Minibinder design against NarL

Target, the bacterial nitrate/nitrite response regulator NarL: MATRPGSIDELTPREMDVLRLLGQGLPNRQIAARLDINERTVKYHVSAILAKLEASNRTEAIMRAIERGLITLEG

Starting design, an 87-residue minibinder: SPEDEEGELSPADRKIYRLLLRQMKINLDRFRRGLRAGTMTAEDADDAFVRVLRKHAGDDFIRRAGKLFLRAYRKLVKQVEAAVAAE

Here is the predicted structure of the unmutated complex.
């Protein structure tokens, strides 16, 4: 039996890794280098993060993530 | 306008909001020129704004005023995109 599609309850551990780097303002190519994965894989994770946070762009995603307590800005 | 939305903020938060708006307007002017020239994408603009948030805003400001600031940000980005498209 297939599981329910579109669950947005939690980000995966890898998505959390990507989200933290997005929160530093890093472009996808630098995120890919930091995680030792290809840029296409980063783009996939970013798309999933945007969908799960119901965000239209990276800035919105970061602000929602902070509001939900998923990441912090280093102040 | 984004400036009008600051009226609900405390004096301290209003100062942070104004600083962020000033920095974002500088970045959006750079984005406008880059979009016209084909040298920047919306992702580039977003990454630059995240770095502004890291530099000038704390998590508590984002929790108190994040929705207000996000509304202002989205409006300014749409204005830039519309202006470039009309050219």
């Amino acid at each position: 039996m297939a599981t329910r599609p579109g669950s947005i309850d939690e980000l995966t551990p890898r998505e959390m890794d990507v989200l933290r780097l997005l929160g530093q303002g890093l472009p996808n190519r630098q995120i890919a280098a930091r995680l030792d994965i290809n840029e296409r894989t980063v783009k996939y994770h970013v798309s999933a993060i945007l969908a799960k946070l119901e965000a239209s762009n990276r800035t919105e995603a970061i602000m929602r993530a902070i509001e939900r307590g998923l990441i912090t800005l280093e102040g | 306008s984004p400036e009008d939305e600051e009226g609900e903020l405390s004096p301290a938060d209003r100062k942070i909001y104004r600083l962020l708006l000033r920095q974002m307007k500088i970045n959006l002017d750079r984005f406008r020129r880059g979009l016209r020239a084909g040298t920047m994408t919306a992702e580039d603009a977003d990454d630059a704004f995240v770095r502004v948030l890291r530099k000038h805003a704390g998590d508590d400001f984002i929790r108190r005023a994040g929705k207000l600031f996000l509304r202002a940000y989205r409006k300014l980005v749409k204005q830039v995109e519309a202006a470039v498209a009309a050219e």

The site on NarL included the stretch from L22 to P27, where a helix runs into a loop, the loop residues S56 and N57, the helical face from R58 to E67, and the tail from T72 to E74. In the starting design, binder helix 3 lay against target Q24, G25 and N57 to T59, with binder E43 and D47 forming salt bridges to target R58. Binder helix 4 covered target M63 and I66 and reached the tail.

All structures and binding effects described here were computed, and none was measured. Each variant was made from the best design so far, called the incumbent, and compared with it.

Variant 1. Y73D gave a large predicted loss. Binder Y73, on helix 4, had rested against target T59, and with aspartate there the binder could no longer be placed with confidence. The edit replaced a large aromatic side chain with a short, charged one near target E60. Something about the tyrosine appeared to matter, but so broad a change could not show which feature. The starting design remained the incumbent.

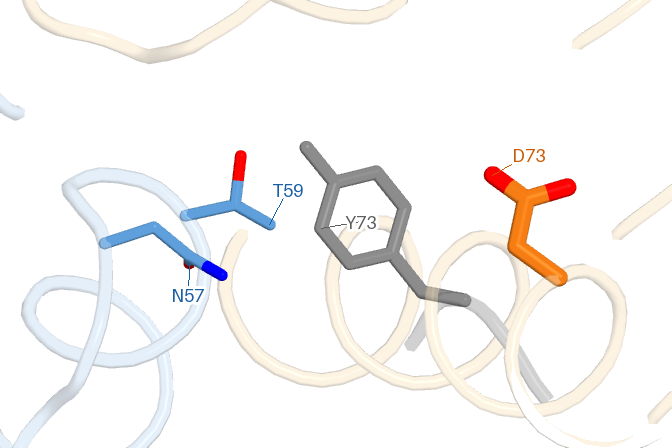
Y73D laid onto the earlier design's pose near target N57 and T59, with the old side chain gray, the new one orange and target residues blue. Only one of the repeated predictions is pictured each time, with dashes for its possible hydrogen bonds; a bond that most other predictions lack is treated as absent in the text.

Variant 2. L35A with D47N ranked worse. Binder position 35, on helix 2, had no lasting contact with the target as either residue. On helix 3, N47 still lay against target G25 and hydrogen-bonded to target R58, but a neutral amide could not keep the salt bridge that D47 had made. Binder R51 also slipped off target G25, and binder R74 came close to the like-charged target R64. The missing charge is a plausible cause, although L35A may have affected the binder's own fold. Neither edit was kept.

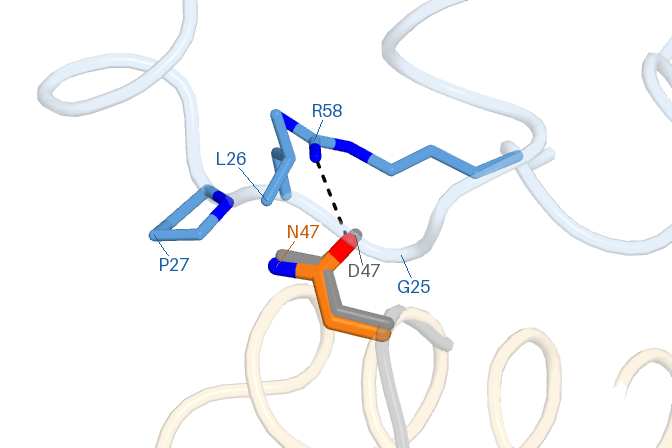
D47N beside target G25, L26, P27 and R58.

Variant 3. With E43D and D59S, predicted binding was improved. The shorter D43 on binder helix 3 kept both the packing and the salt bridge with target R58. On helix 4, S59 gave up the packing of D59 against target I66 and T72 but retained the hydrogen bond to the backbone of target L73. A shorter acid has less freedom to lose in forming a salt bridge, and a neutral serine may sit more easily near the acidic end of the target's tail. Either could have helped, and both edits were carried forward.

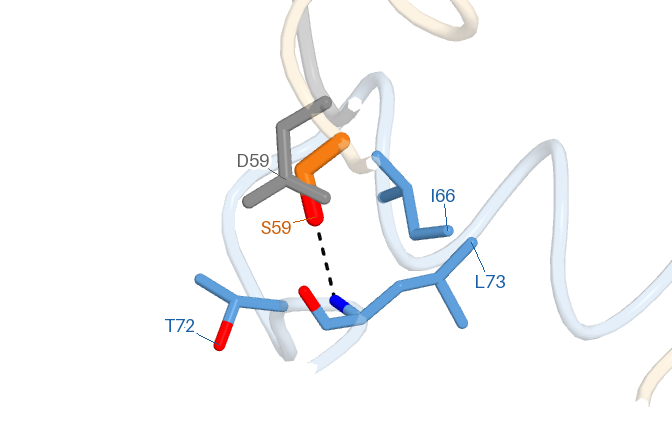
D59S beside target I66, T72 and L73.

Variant 4. D47Y ranked far worse. The tyrosine reached across target L26, P27 and R58, hydrogen-bonding to R58 and to the backbone of target N28. In exchange, position 47 lost its salt bridge and its contact with target G25, while binder D43 stopped packing on target R58 and binder R51 on target G25. New contacts from binder V50 to target I62 and from binder R54 to the target G23 backbone did not compensate. As with D47N, a hydrogen bond to the arginine seemed a poor substitute for a charge pair. The edit was dropped.

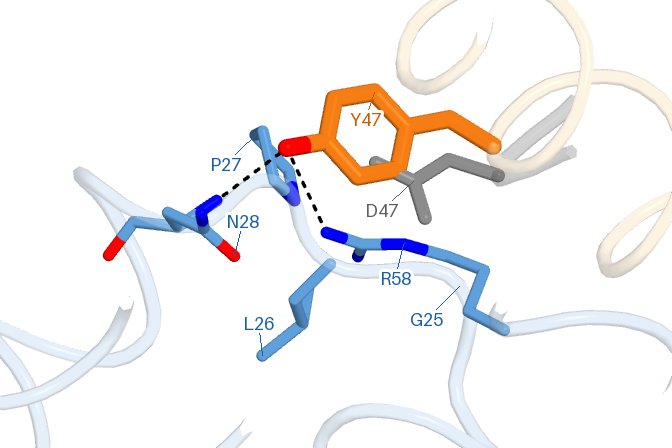
D47Y among target G25, L26, P27, N28 and R58.

Variant 5. F49I produced a predicted gain. Binder F49, on helix 3, had packed against target T59, whereas the smaller isoleucine made no steady contact with the target. Binder D46 lost a hydrogen bond to target T59, and binder R63 came to rest on target I66. These changes do not clearly explain the gain, though removing the ring may have let the helices settle differently. This variant became the incumbent.

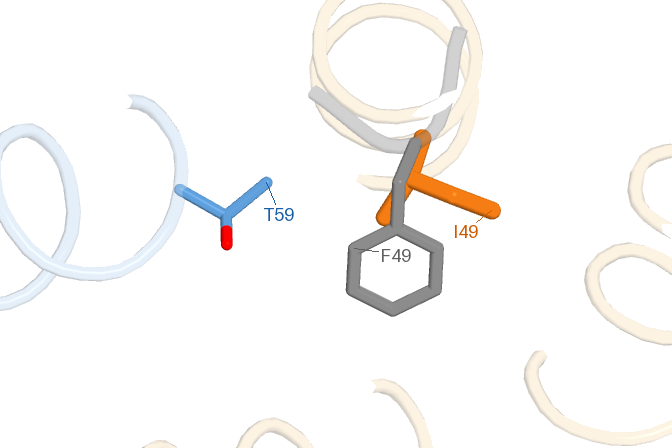
F49I next to target T59.

Variant 6. The pair D47L and R54I was predicted to bind much more weakly. Binder L47 touched target G25 and P27 but offered no charge to target R58. Further along helix 3, R54 had by this stage been lying against target Q24 and L73 and hydrogen-bonding to the L73 backbone, and isoleucine kept only the Q24 contact. Binder D46 gained contacts with target N57 and T59, but binder V50 left target G23 and G25, and binder D43 no longer packed on target R58. Each edit removed a polar anchor, so both may have contributed. The incumbent stood.

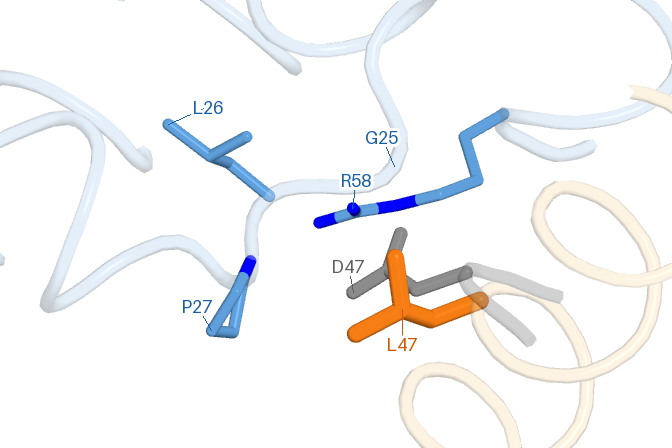
D47L beside target G25, L26, P27 and R58.

Variant 7. L53V together with R54E greatly reduced predicted binding. The binder moved to a different pose, in which neither of these helix 3 positions held on to the target. Binder L53 had only grazed target M63 and L73, while R54 had bridged target Q24 and the tail. Glutamate cannot donate arginine's hydrogen bond to a backbone carbonyl, which makes R54E the likelier cause, but valine is also less suited to a helix than leucine. Both edits were discarded.

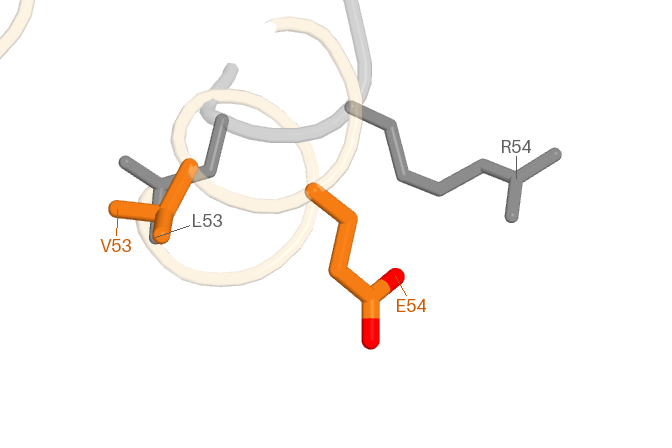
R54E and L53V, with the old binder laid onto the new pose and no target residue close enough to draw.

Variant 8. A large predicted loss followed R51E. Binder R51, on helix 3, had packed on target G25 and hydrogen-bonded to its backbone. Glutamate only brushed target Q24 and G25, and a new hydrogen bond from binder R54 to the target G23 backbone did not make up the difference. Glycine has no side chain, so a partner must engage its backbone, and a long hydrogen-bond donor probably suits that job far better than an acid. R51 was retained.

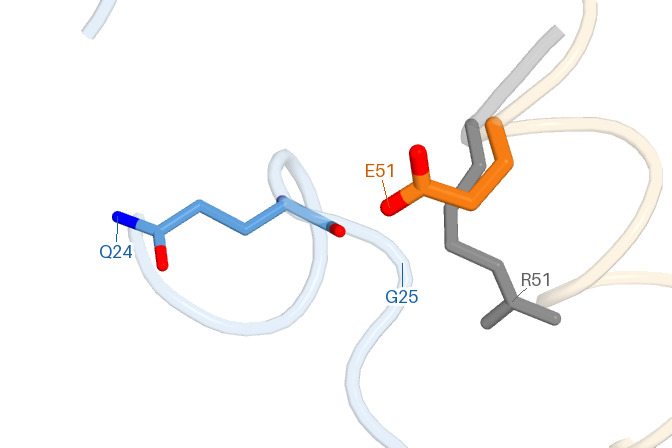
R51E near target Q24 and G25.

Variant 9. D46E ranked far below the incumbent. Binder D46, on helix 3, had packed against target R58 and T59, at the start of a target helix. Glutamate contacted target N57 and R58 and hydrogen-bonded to the R58 backbone, but it left T59, and binder R51 lost its packing on target G25. The charge was the same, so the extra methylene presumably spoiled a close fit. The edit was not kept.

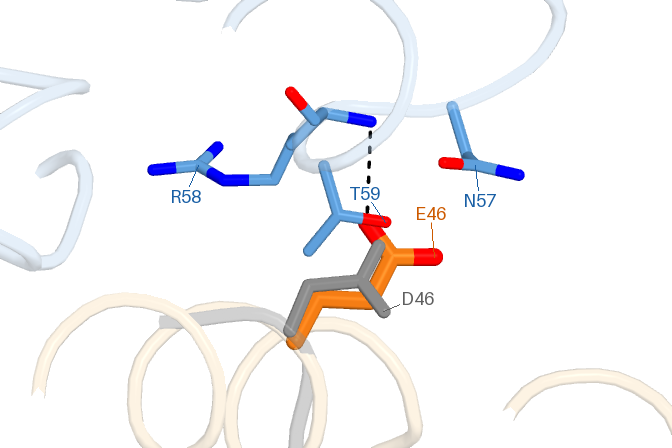
D46E beside target N57, R58 and T59.

Variant 10. For V50E with S59R, predicted binding was sharply reduced. The pose changed, and neither new residue kept a stable contact. Binder V50 had sat against target G23 and G25, where a charged group would probably be costly to bury. Binder S59 had been hydrogen-bonding to the target L73 backbone and to target E74, at a range that may leave little room for arginine. The two effects could not be separated, and the incumbent was unchanged.

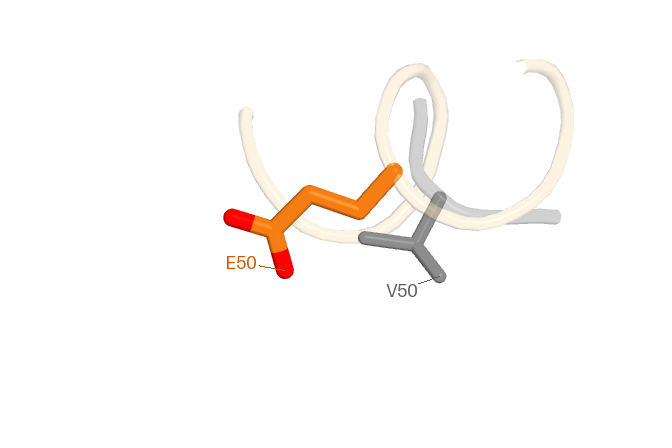
V50E, with the old binder laid onto the new pose and no target residue near enough to show.

Variant 11. I62W and G66I, both on helix 4, gave a predicted loss. Binder I62 had packed on target M63 and I66, but tryptophan made no steady contact. Binder position 66 went from skimming target M63 to skimming target I66. Binder S59 lost its hydrogen bond to the target L73 backbone and binder R63 left target I66, although binder K67 gained a salt bridge to target E67 and binder L53 packed on target L73. The added bulk may have pushed helix 4 off its seat. Neither edit went forward.

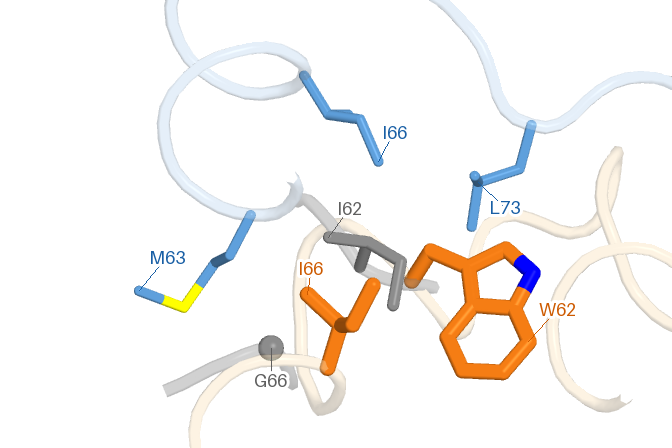
I62W and G66I near target M63, I66 and L73.

Variant 12. I62V with R74K was predicted to bind more tightly. On binder helix 4, the smaller V62 preserved the packing against target M63 and I66. Binder R74 had lain against target N57, whereas K74 formed a salt bridge with target E60. Binder D46 regained packing on target N57 and hydrogen bonds to target T59, while binder L70 lost contact with T59. The new charge pair and the better-seated D46 could account for the gain, though neither edit was tested alone. Both entered the incumbent.

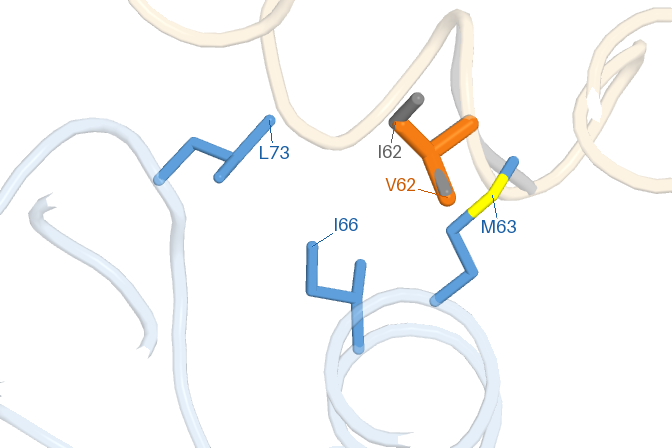
I62V beside target M63, I66 and L73.

Variant 13. D46N combined with R54V led to a large predicted loss. No reliable pose emerged. Binder D46 had been nestled against target N57, R58 and T59, hydrogen-bonding to the R58 backbone and to T59. The start of a helix exposes backbone NH groups and favors a nearby negative charge, which asparagine lacks. Valine at binder position 54 could not supply arginine's hydrogen bond to target L73 either. One or both losses may have been responsible, and the pair was rejected.

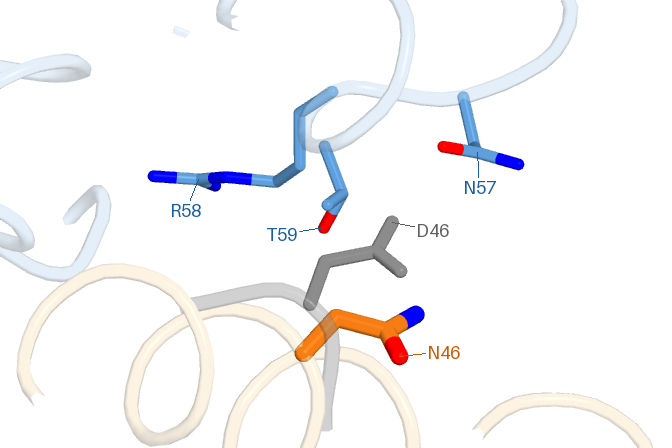
D46N beside target N57, R58 and T59.

Variant 14. R51A with R63Y ranked much worse. The binder adopted another pose, with neither position in steady contact. Alanine removed the side chain through which binder R51 had gripped the backbone of target G25, and tyrosine replaced the flexible binder R63 that had rested on target I66. The result agreed with R51E in suggesting a need for the donor at position 51, but R63Y may have added to it. The incumbent was kept.

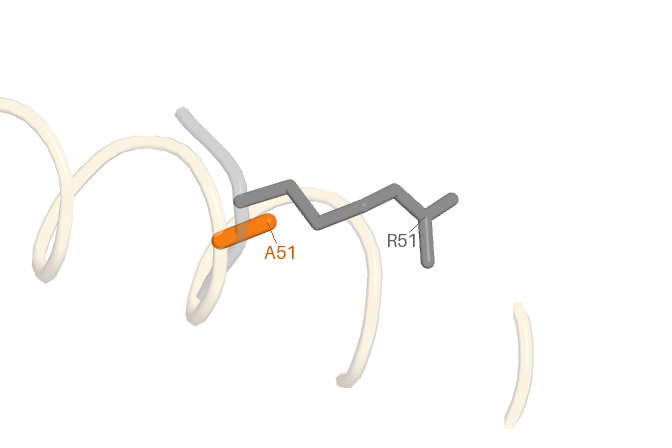
R51A, with the old binder laid onto the new pose and no target residue within drawing range.

Variant 15. Predicted binding fell steeply with I49D and L53Q. The pose shifted here too, and both helix 3 positions ended up without lasting contacts. Binder I49 had only lightly touched target T59, and binder L53 had packed on target M63. Polar side chains probably suit this hydrophobic face poorly, and they may also have disturbed packing within the binder. Neither edit was adopted.

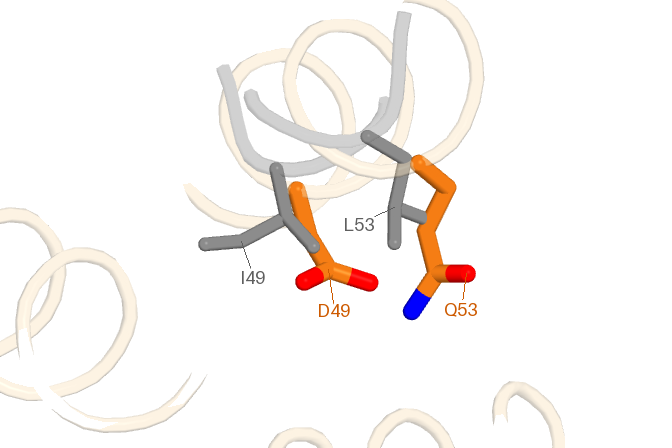
L53Q and I49D, with the old binder laid onto the new pose and no target residue close enough to appear.

Variant 16. Y73F was predicted to bind far more weakly. Phenylalanine packed against target T59 just as binder Y73 had, but binder D46 lost its hydrogen bond to the target R58 backbone. The tyrosine hydroxyl had shown no hydrogen bond to the target, so the contacts leave the size of the loss largely unexplained. Together with Y73D, the result suggested that both the ring and its hydroxyl may be needed. Y73 stayed.

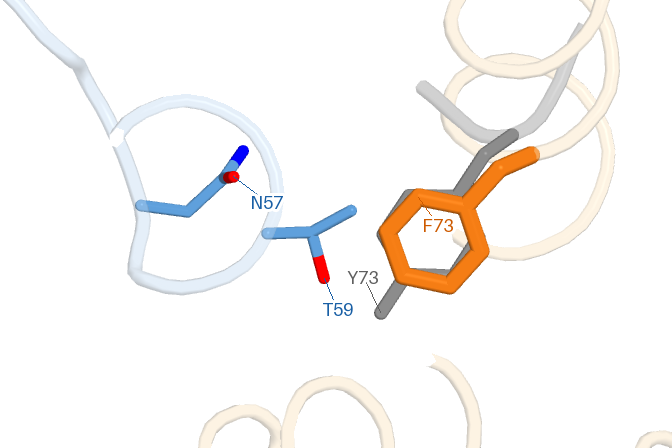
Y73F near target N57 and T59.

The best design overall was variant 12, carrying E43D, F49I, D59S, I62V and R74K. It ranked far better than the starting design, and its interface was predicted with confidence.

Final design: SPEDEEGELSPADRKIYRLLLRQMKINLDRFRRGLRAGTMTADDADDAIVRVLRKHAGSDFVRRAGKLFLRAYKKLVKQVEAAVAAE

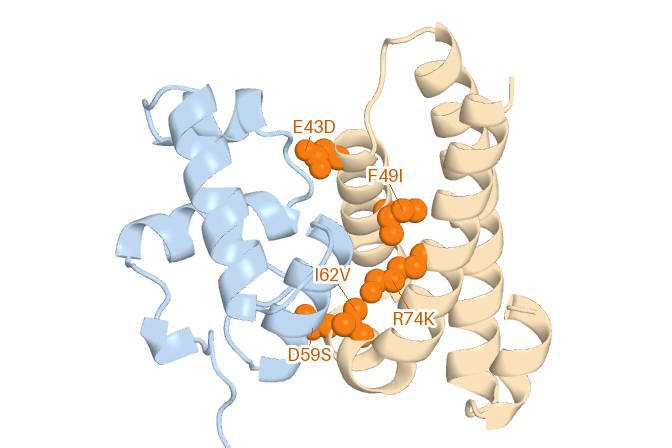
The final complex, with the target pale blue, the binder pale orange and side chains that differ from the start as orange spheres.

Against this target, the predictions favor short acids around target R58 and T59: binder D43 and D47 for salt bridges, and D46 fitted closely to the start of the target helix. They favor arginines at binder positions 51 and 54 to engage the backbone of target G25 and L73, with a compact hydrophobic V50 against target G23, G25 and I62. Target M63 and I66 appear best covered by moderately sized aliphatic residues such as binder L53, V62 and L70, and binder position 49 did better as isoleucine than as phenylalanine. Tyrosine is favored at binder position 73, against target T59. Binder S59 at the target's tail and K74 opposite target E60 belong to the best design, though each arrived with a second edit.

The predictions argue against lengthening binder D46, removing the charge of D47, putting an acid at position 51, or replacing Y73 even with phenylalanine. Paired edits also caution against neutralizing binder D46, replacing R54, placing polar residues at positions 49, 50 and 53, and adding bulk at 59, 62 and 66.